# Tuning a helical minibinder against acetyltransferase YpeA

The starting design is a 64-residue, three-helix minibinder that rests its first two helices on the acetyltransferase YpeA from the Terrabacteria group. Every structure and binding effect described here comes from computation rather than measurement.

Target sequence: MSLEIRTFLAADHEAALALWNRCEGIGLSAADSSCAIRQFLERNPQTCFVAEEDGQIIGTVLGGNDGRRGYLYHLAVDPGQRKRGIGKLLVDACLDAMKEIGIQKCHLMVIDSNLSGQAFWEHAGWQRRQDIVLMSKDVVYVKEAGKC

Starting design: DERSRLAERIEREAIRALRKRGGLSREQRRRFYWLLAMAMRALRRGNLEDFERYYREAMEVLAQ

Predicted starting complex, target first:
Amino acid sequence: MSLEIRTFLAADHEAALALWNRCEGIGLSAADSSCAIRQFLERNPQTCFVAEEDGQIIGTVLGGNDGRRGYLYHLAVDPGQRKRGIGKLLVDACLDAMKEIGIQKCHLMVIDSNLSGQAFWEHAGWQRRQDIVLMSKDVVYVKEAGKC
Amino acid sequence: DERSRLAERIEREAIRALRKRGGLSREQRRRFYWLLAMAMRALRRGNLEDFERYYREAMEVLAQ
């Protein structure tokens, strides 16, 4: 009765942020402000989920897309709640939702020092790519990015 | 900003109503959360027609 995978709502932000701060593999930035997350959820209402048990948020996944490919961000499970398959449940919900909106392939980024995260994804059947490199450039000055 | 604050209030009240209602199946709860998310998205975008439709559907789940 307790564990539920459900749509990530704007009201979940405070609890989600607390969870992300407890997860070593989650990099936080201005993109994780209340405003930025609300904007992300508005753009991606069907592909973001939380795992909730007894009123507590114990897992998240943020799924986004650019109309062509899906992207997973912030797959997080409370460290004390691992070994229950919650991560798989969240990923499955997200990928099922991606399929429903017509996305057939999904990508994610894993920090190179996060060996356990890399192992999780490979065991779950995700393909490691070594034929591409991620290139990044700031588009706007950071001070303006958190503004909604 | 006013619309954003209104949306936050509505969302919290709806979640509270779901929790107080109790007795819904996992599928009904999942449908409620999704409908609520769609309603809030519509409200924040100023699409009042879609907001009203999705919100009514969410409330209908609670009435079952």

On binder helix 1, S4 hydrogen-bonds to target R38, E11 lies against target A10 and A11, I15 touches target L9, and R19 forms a salt bridge with target E52. On binder helix 2, R29 pairs with target E4, and Y33 covers target R6 and L9. Further along, binder W34, M38, R41 and R44 meet a target helix bearing R38 and E42 and the following loop, which holds P45 and Q46.

Each step makes one or more replacements in the parent, meaning the best design so far, and is compared with it.

## Step 1: R16A

Binder R16 sits on helix 1 and has no steady contact with the target. The binder with R16A is a stronger predicted hit than the parent, and the replacement is kept.

A16 makes no steady contact either, so the interface does not explain the gain. Alanine favors helices, and removing a charge from this arginine-rich binder may ease internal repulsion.

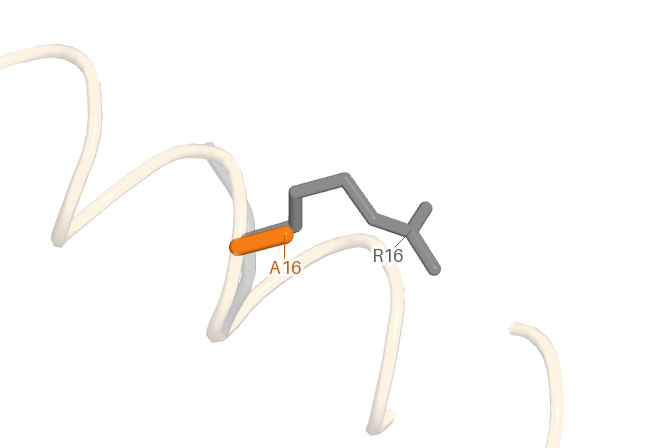
R16A, with no target residue near enough to draw; close-ups show the old side chain in gray, the new one in orange and target residues in blue. Dashes in these pictures mark polar contacts in a single prediction; a bond that most other predictions lack is treated as absent in the text.

## Step 2: Y33R

Binder Y33, on helix 2, packs against target R6 and L9. After Y33R, the binder is predicted to hold the target far more loosely than the parent does, so tyrosine stays.

The variant finds no reliable placement. An aromatic ring can lie against both a leucine and the flat end of an arginine. The replacement probably loses that broad surface while bringing a positive charge close to target R6.

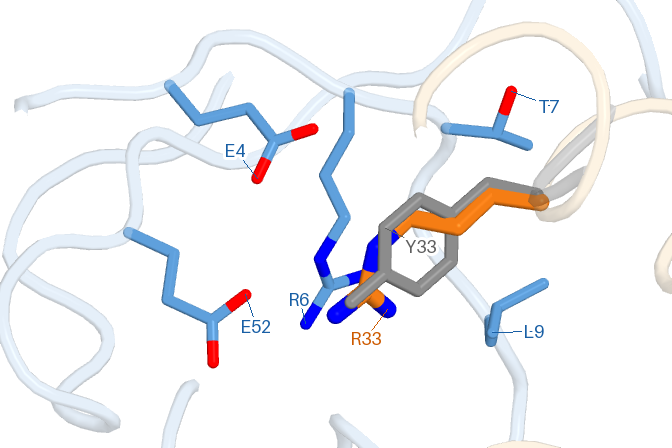
Y33R laid onto the parent's pose, with target E4, R6, T7, L9 and E52.

## Step 3: S4I

Binder S4, near the start of helix 1, only grazes target R38 in the current parent. The prediction flags S4I as an affinity gain, and it joins the parent.

I4 packs against target R38, although binder E11 loses its packing on target A10. Arginine has a long hydrocarbon stem beneath its charge, and isoleucine likely covers that stem better than a small, polar serine can.

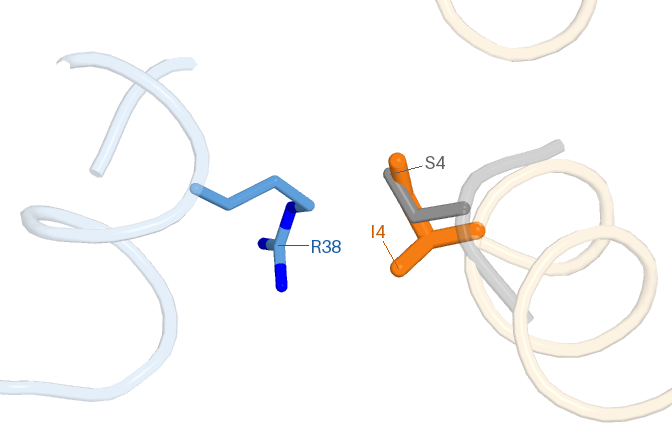
S4I beside target R38.

## Step 4: R30N

Binder R30, on helix 2, brushes the target strand at E4 and I5. With R30N, the binder is a far weaker hit in the prediction, and the parent is unchanged.

The model no longer settles on a pose. Such light contacts do not readily explain so large a loss. Arginine may offer a longer-range attraction to target E4, and asparagine is also a poorer helix former.

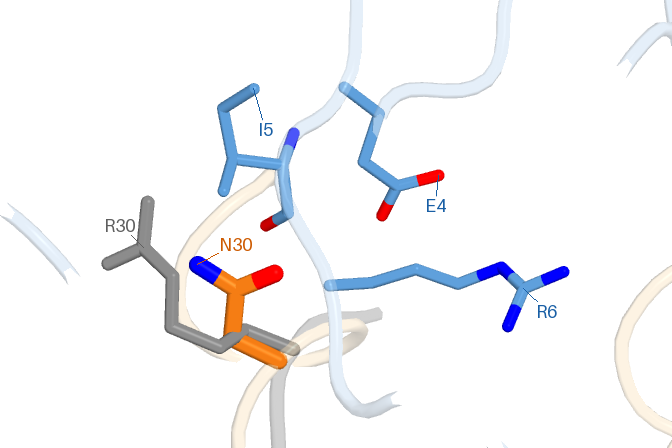
R30N near target E4, I5 and R6.

## Step 5: V61I

Binder V61 lies on helix 3, without steady target contact. After V61I, the modelled hold on the target is about as tight as the parent's, and valine is retained.

I61 also stays off the interface. Exchanging one branched hydrophobic residue for another here seems to matter little.

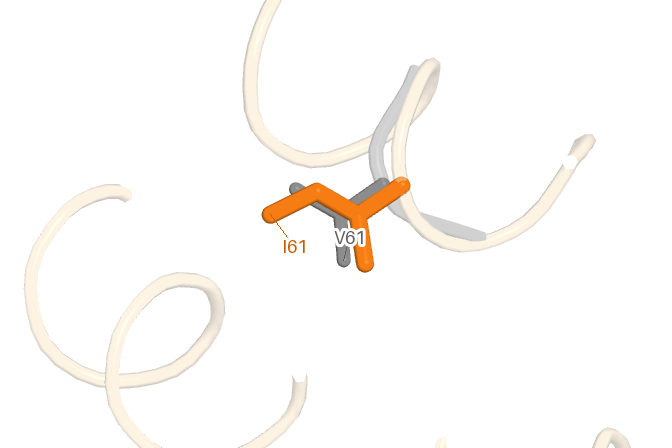
V61I, with no target residue close enough to show.

## Step 6: I4V/E11D/R44K

Binder I4 packs on target R38, while binder E11 lies against target A11 and hydrogen-bonds to its backbone. Binder R44 rests on target E42 and R38, close to the latter's positive charge. The computed flag on I4V/E11D/R44K is a large affinity loss, and the set is dropped.

No dependable pose emerges. Each replacement preserves chemical class but shortens the side chain, so any of them could leave a contact out of reach. This step alone cannot separate their effects.

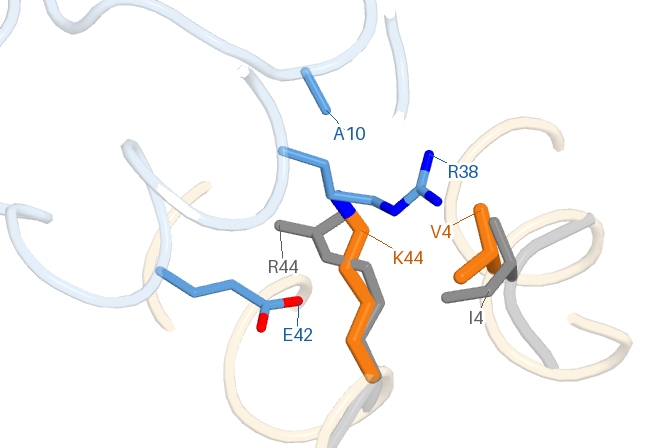
I4V and R44K laid onto the parent's pose, with target A10, R38 and E42.

## Step 7: E11D

This replacement changes only binder E11, the helix 1 residue that touches target A11 and bonds to its backbone. The binder with E11D is predicted to be a far weaker hit, so glutamate remains.

The variant cannot be placed with confidence. Aspartate has the same charge but is one methylene shorter, which suggests that reach matters: a backbone partner has little freedom to move toward a shorter side chain. E11D is enough to cause a loss like that in step 6, leaving the individual effects of I4V and R44K unknown.

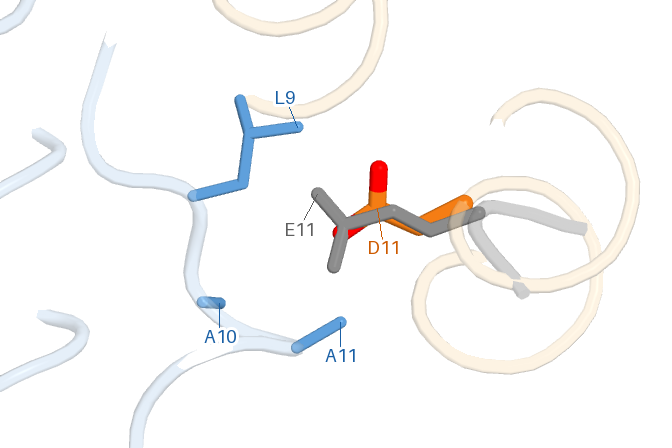
E11D beside target L9, A10 and A11.

## Step 8: R19H

Binder R19, late in helix 1, forms a salt bridge with target E52 and lies near the like charge of target R6. After R19H, the binder is expected to hold on far more loosely, and the replacement is discarded.

Its position on the target becomes uncertain. Histidine is shorter and mostly uncharged at neutral pH, so it probably cannot maintain the bridge to E52.

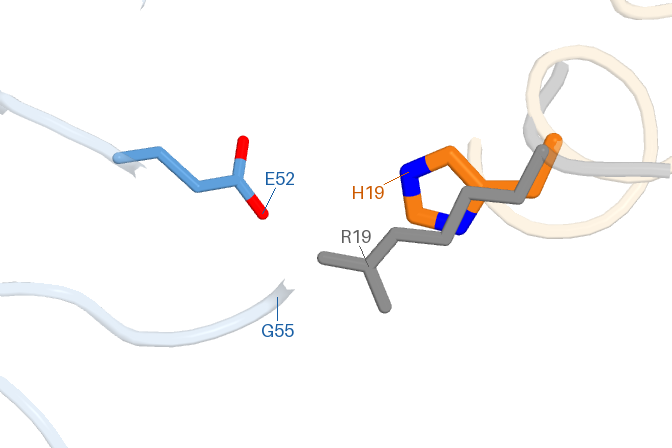
R19H near target E52 and G55.

## Step 9: E8Y/W34F/M40A

Binder E8, on helix 1, has only a glancing contact with target R38. On helix 2, W34 packs against target P45 and Q46, while M40 has no steady partner on the target. E8Y/W34F/M40A is flagged as a predicted affinity gain, and all three replacements carry forward.

Y8 packs on target A10 and A11 and hydrogen-bonds to target S34 and R38. F34 keeps only the Q46 contact, A40 stays off the interface, and binder R19 is no longer close to target R6. Tyrosine suits a site with small nonpolar residues beside polar ones, making it a plausible source of the gain, though it is not tested alone.

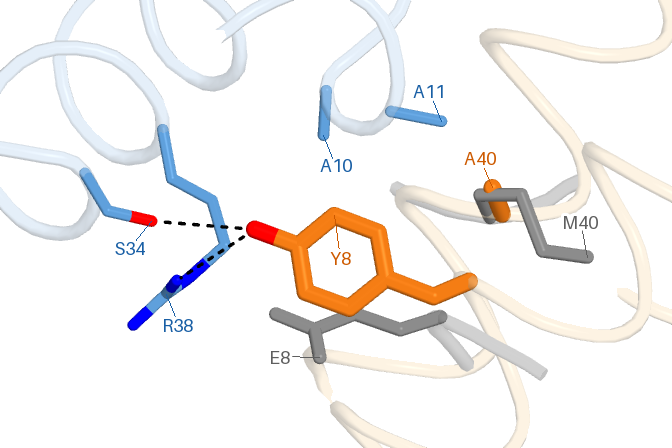
E8Y and M40A, with target A10, A11, S34 and R38.

## Step 10: R19Y

In this parent, binder R19 still forms its salt bridge with target E52. The R19Y binder is computed to be a far weaker hit, and arginine stays.

There is no convincing pose. Tyrosine offers length and a hydrogen-bonding group but no positive charge. As with histidine, a ring appears to be a poor substitute for arginine's flexible, charged tip.

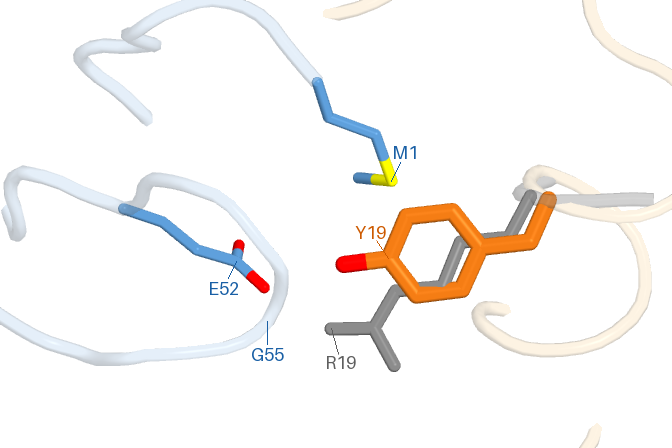
R19Y laid onto the parent's pose, with target M1, E52 and G55.

## Step 11: E2R

Binder E2 sits at the beginning of helix 1 and makes no steady target contact. After E2R, the predicted hold is looser than the parent's, so the replacement is not kept.

R2 does not engage the target either. Elsewhere, binder Y8 loses its hydrogen bond to target S34, while binder R44 gains packing on target E42. The effect is presumably indirect, perhaps because a negative charge stabilizes the N-terminal end of a helix better than a positive one.

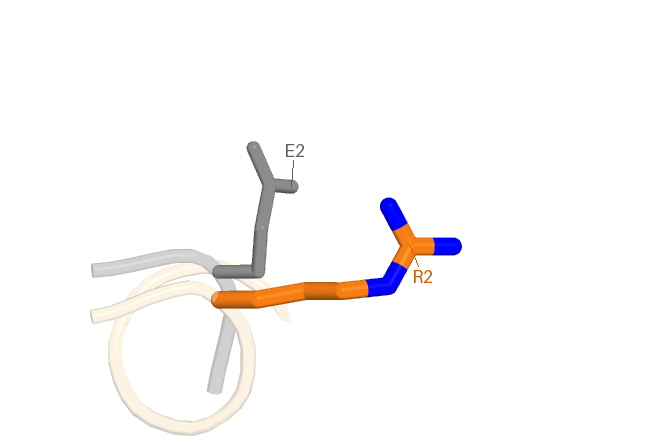
E2R, with no target residue within drawing range.

## Step 12: E11S/R19K/A37G

Binder E11 packs on target A11 and bonds to its backbone, binder R19 pairs with target E52, and binder A37 on helix 2 lightly touches target T7 and L9. The prediction flags E11S/R19K/A37G as a large affinity loss, and the parent stands.

The model cannot dock this variant reliably. Serine is shorter even than the aspartate of step 7, lysine keeps the charge but lacks arginine's forked tip, and glycine can loosen a helix. Any could contribute, so the result does not show whether lysine alone would serve at position 19.

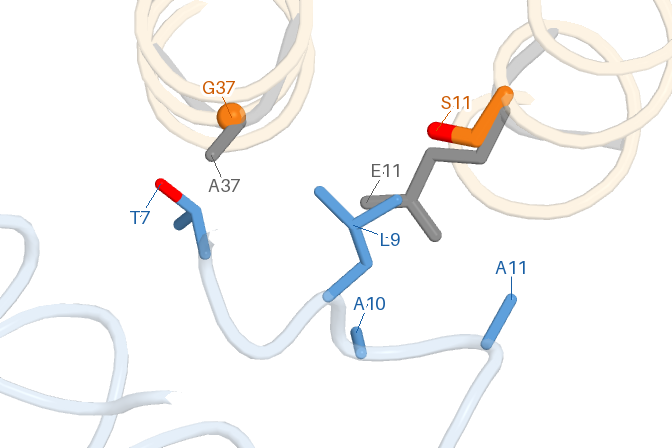
E11S and A37G laid onto the parent's pose, with target T7, L9, A10 and A11.

## Step 13: Y8R

Binder Y8 lies over target A10 and A11 and hydrogen-bonds to target S34 and R38. With Y8R, the binder is a far weaker predicted hit, and tyrosine is retained.

No trustworthy pose remains. Arginine likely gives up the ring's packing and is repelled by target R38. Earlier parents dock with glutamate here, so the added positive charge may matter as well as the lost ring.

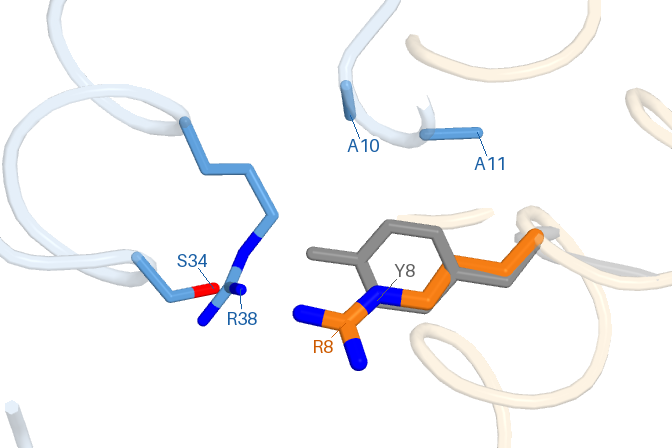
Y8R laid onto the parent's pose, with target A10, A11, S34 and R38.

## Step 14: I4S/F34Y/R44L

Binder I4 and R44 both pack on target R38, R44 also forms a salt bridge with target E42, and binder F34 touches target Q46. After I4S/F34Y/R44L, the modelled hold is far looser than the parent's, and none of the replacements is kept.

S4 hydrogen-bonds to target R38, Y34 still touches Q46, and L44 packs on R38 and E42 without a salt bridge. Binder Y8 loses its bond to target R38, binder E11 gains one to the backbone of target A10, and binder R19 again approaches target R6. Undoing the gain from step 3 and removing the bridge are both plausible costs, but their shares are unknown.

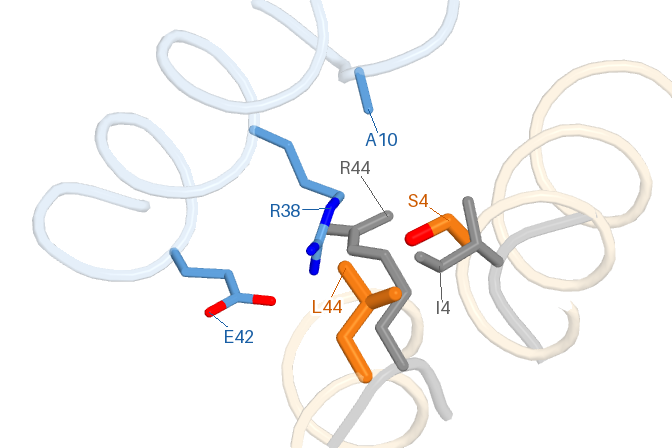
I4S and R44L, with target A10, R38 and E42.

## Step 15: D1S/A14G/I15V

Binder D1, at the chain's tip, and A14, on helix 1, have no steady target contacts, while the neighboring I15 packs on target L9. The computed flag on D1S/A14G/I15V is a large affinity gain, and the variant becomes the parent.

S1 and G14 form no steady contacts, and V15 only skims target L9. Binder E11, however, now packs on target L9 and A10 and hydrogen-bonds to the backbone of A10. Smaller side chains may let helix 1 settle closer to this loop, although no single replacement can be credited.

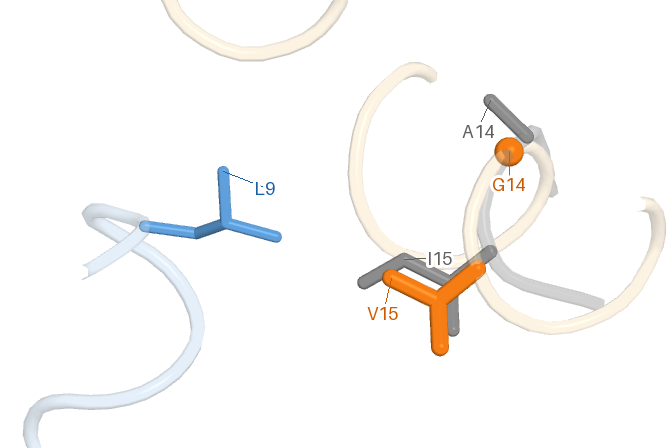
A14G and I15V near target L9.

## Step 16: R41M

Binder R41, on helix 2, hydrogen-bonds to the backbone of target E42 and packs against target E42 and P45. The binder with R41M is predicted to be a far weaker hit, so arginine stays.

The binder adopts a different pose, with M41 against target H13, E14, L17 and S34. Methionine retains much of arginine's length but cannot donate the hydrogen bond, which probably helps hold helix 2 in its original place.

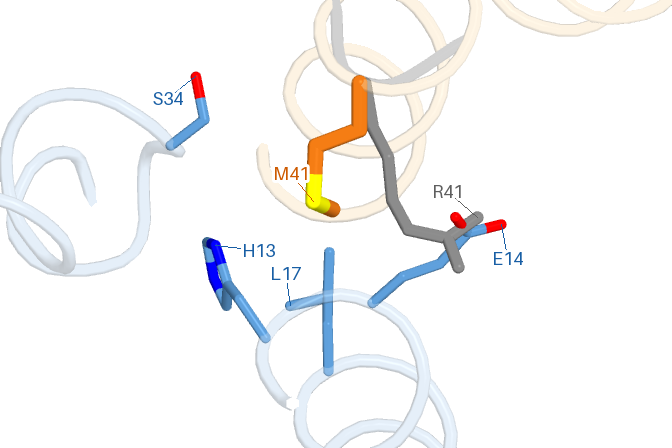
R41M with the parent laid onto the new pose, near target H13, E14, L17 and S34.

## The resulting design

The best design overall comes from step 15 and carries D1S/S4I/E8Y/A14G/I15V/R16A/W34F/M40A. It is predicted to bind far better than the starting design, with a confidently modelled interface.

Final design: SERIRLAYRIEREGVAALRKRGGLSREQRRRFYFLLAMAARALRRGNLEDFERYYREAMEVLAQ

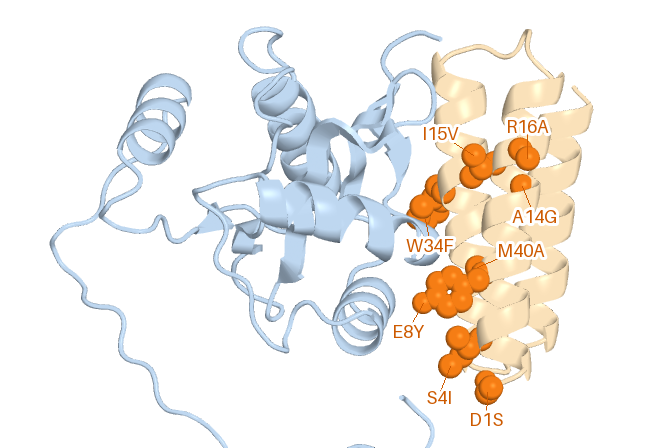
The final complex, with the target in pale blue, the binder in pale orange and side chains that differ from the start as orange spheres.

## What YpeA wants from a binder

On binder helix 1, the predictions favor isoleucine at position 4 against target R38, and tyrosine at 8 to cover target A10 and A11 while bonding to S34 and R38. Position 11 calls for glutamate's full reach to the backbone of target A10 and A11, and 19 for arginine opposite target E52. Smaller residues at 14 and 15 are favored as part of a combined change.

On helix 2, they favor tyrosine at 33 against target R6, arginine at 41 for the backbone of target E42, and arginine at 30 despite its light contact. The final model also pairs binder R29 with target E4 and binder R44 and R45 with target E42, while binder F34 and M38 cover target Q46 and P45. These positions are not tested individually.

The predictions disfavor arginine at binder positions 8 and 33, where it faces target arginines, and at position 2. They also argue against shortening E11, putting a ring at 19, or trading the polar tip of R41 for a purely hydrophobic side chain.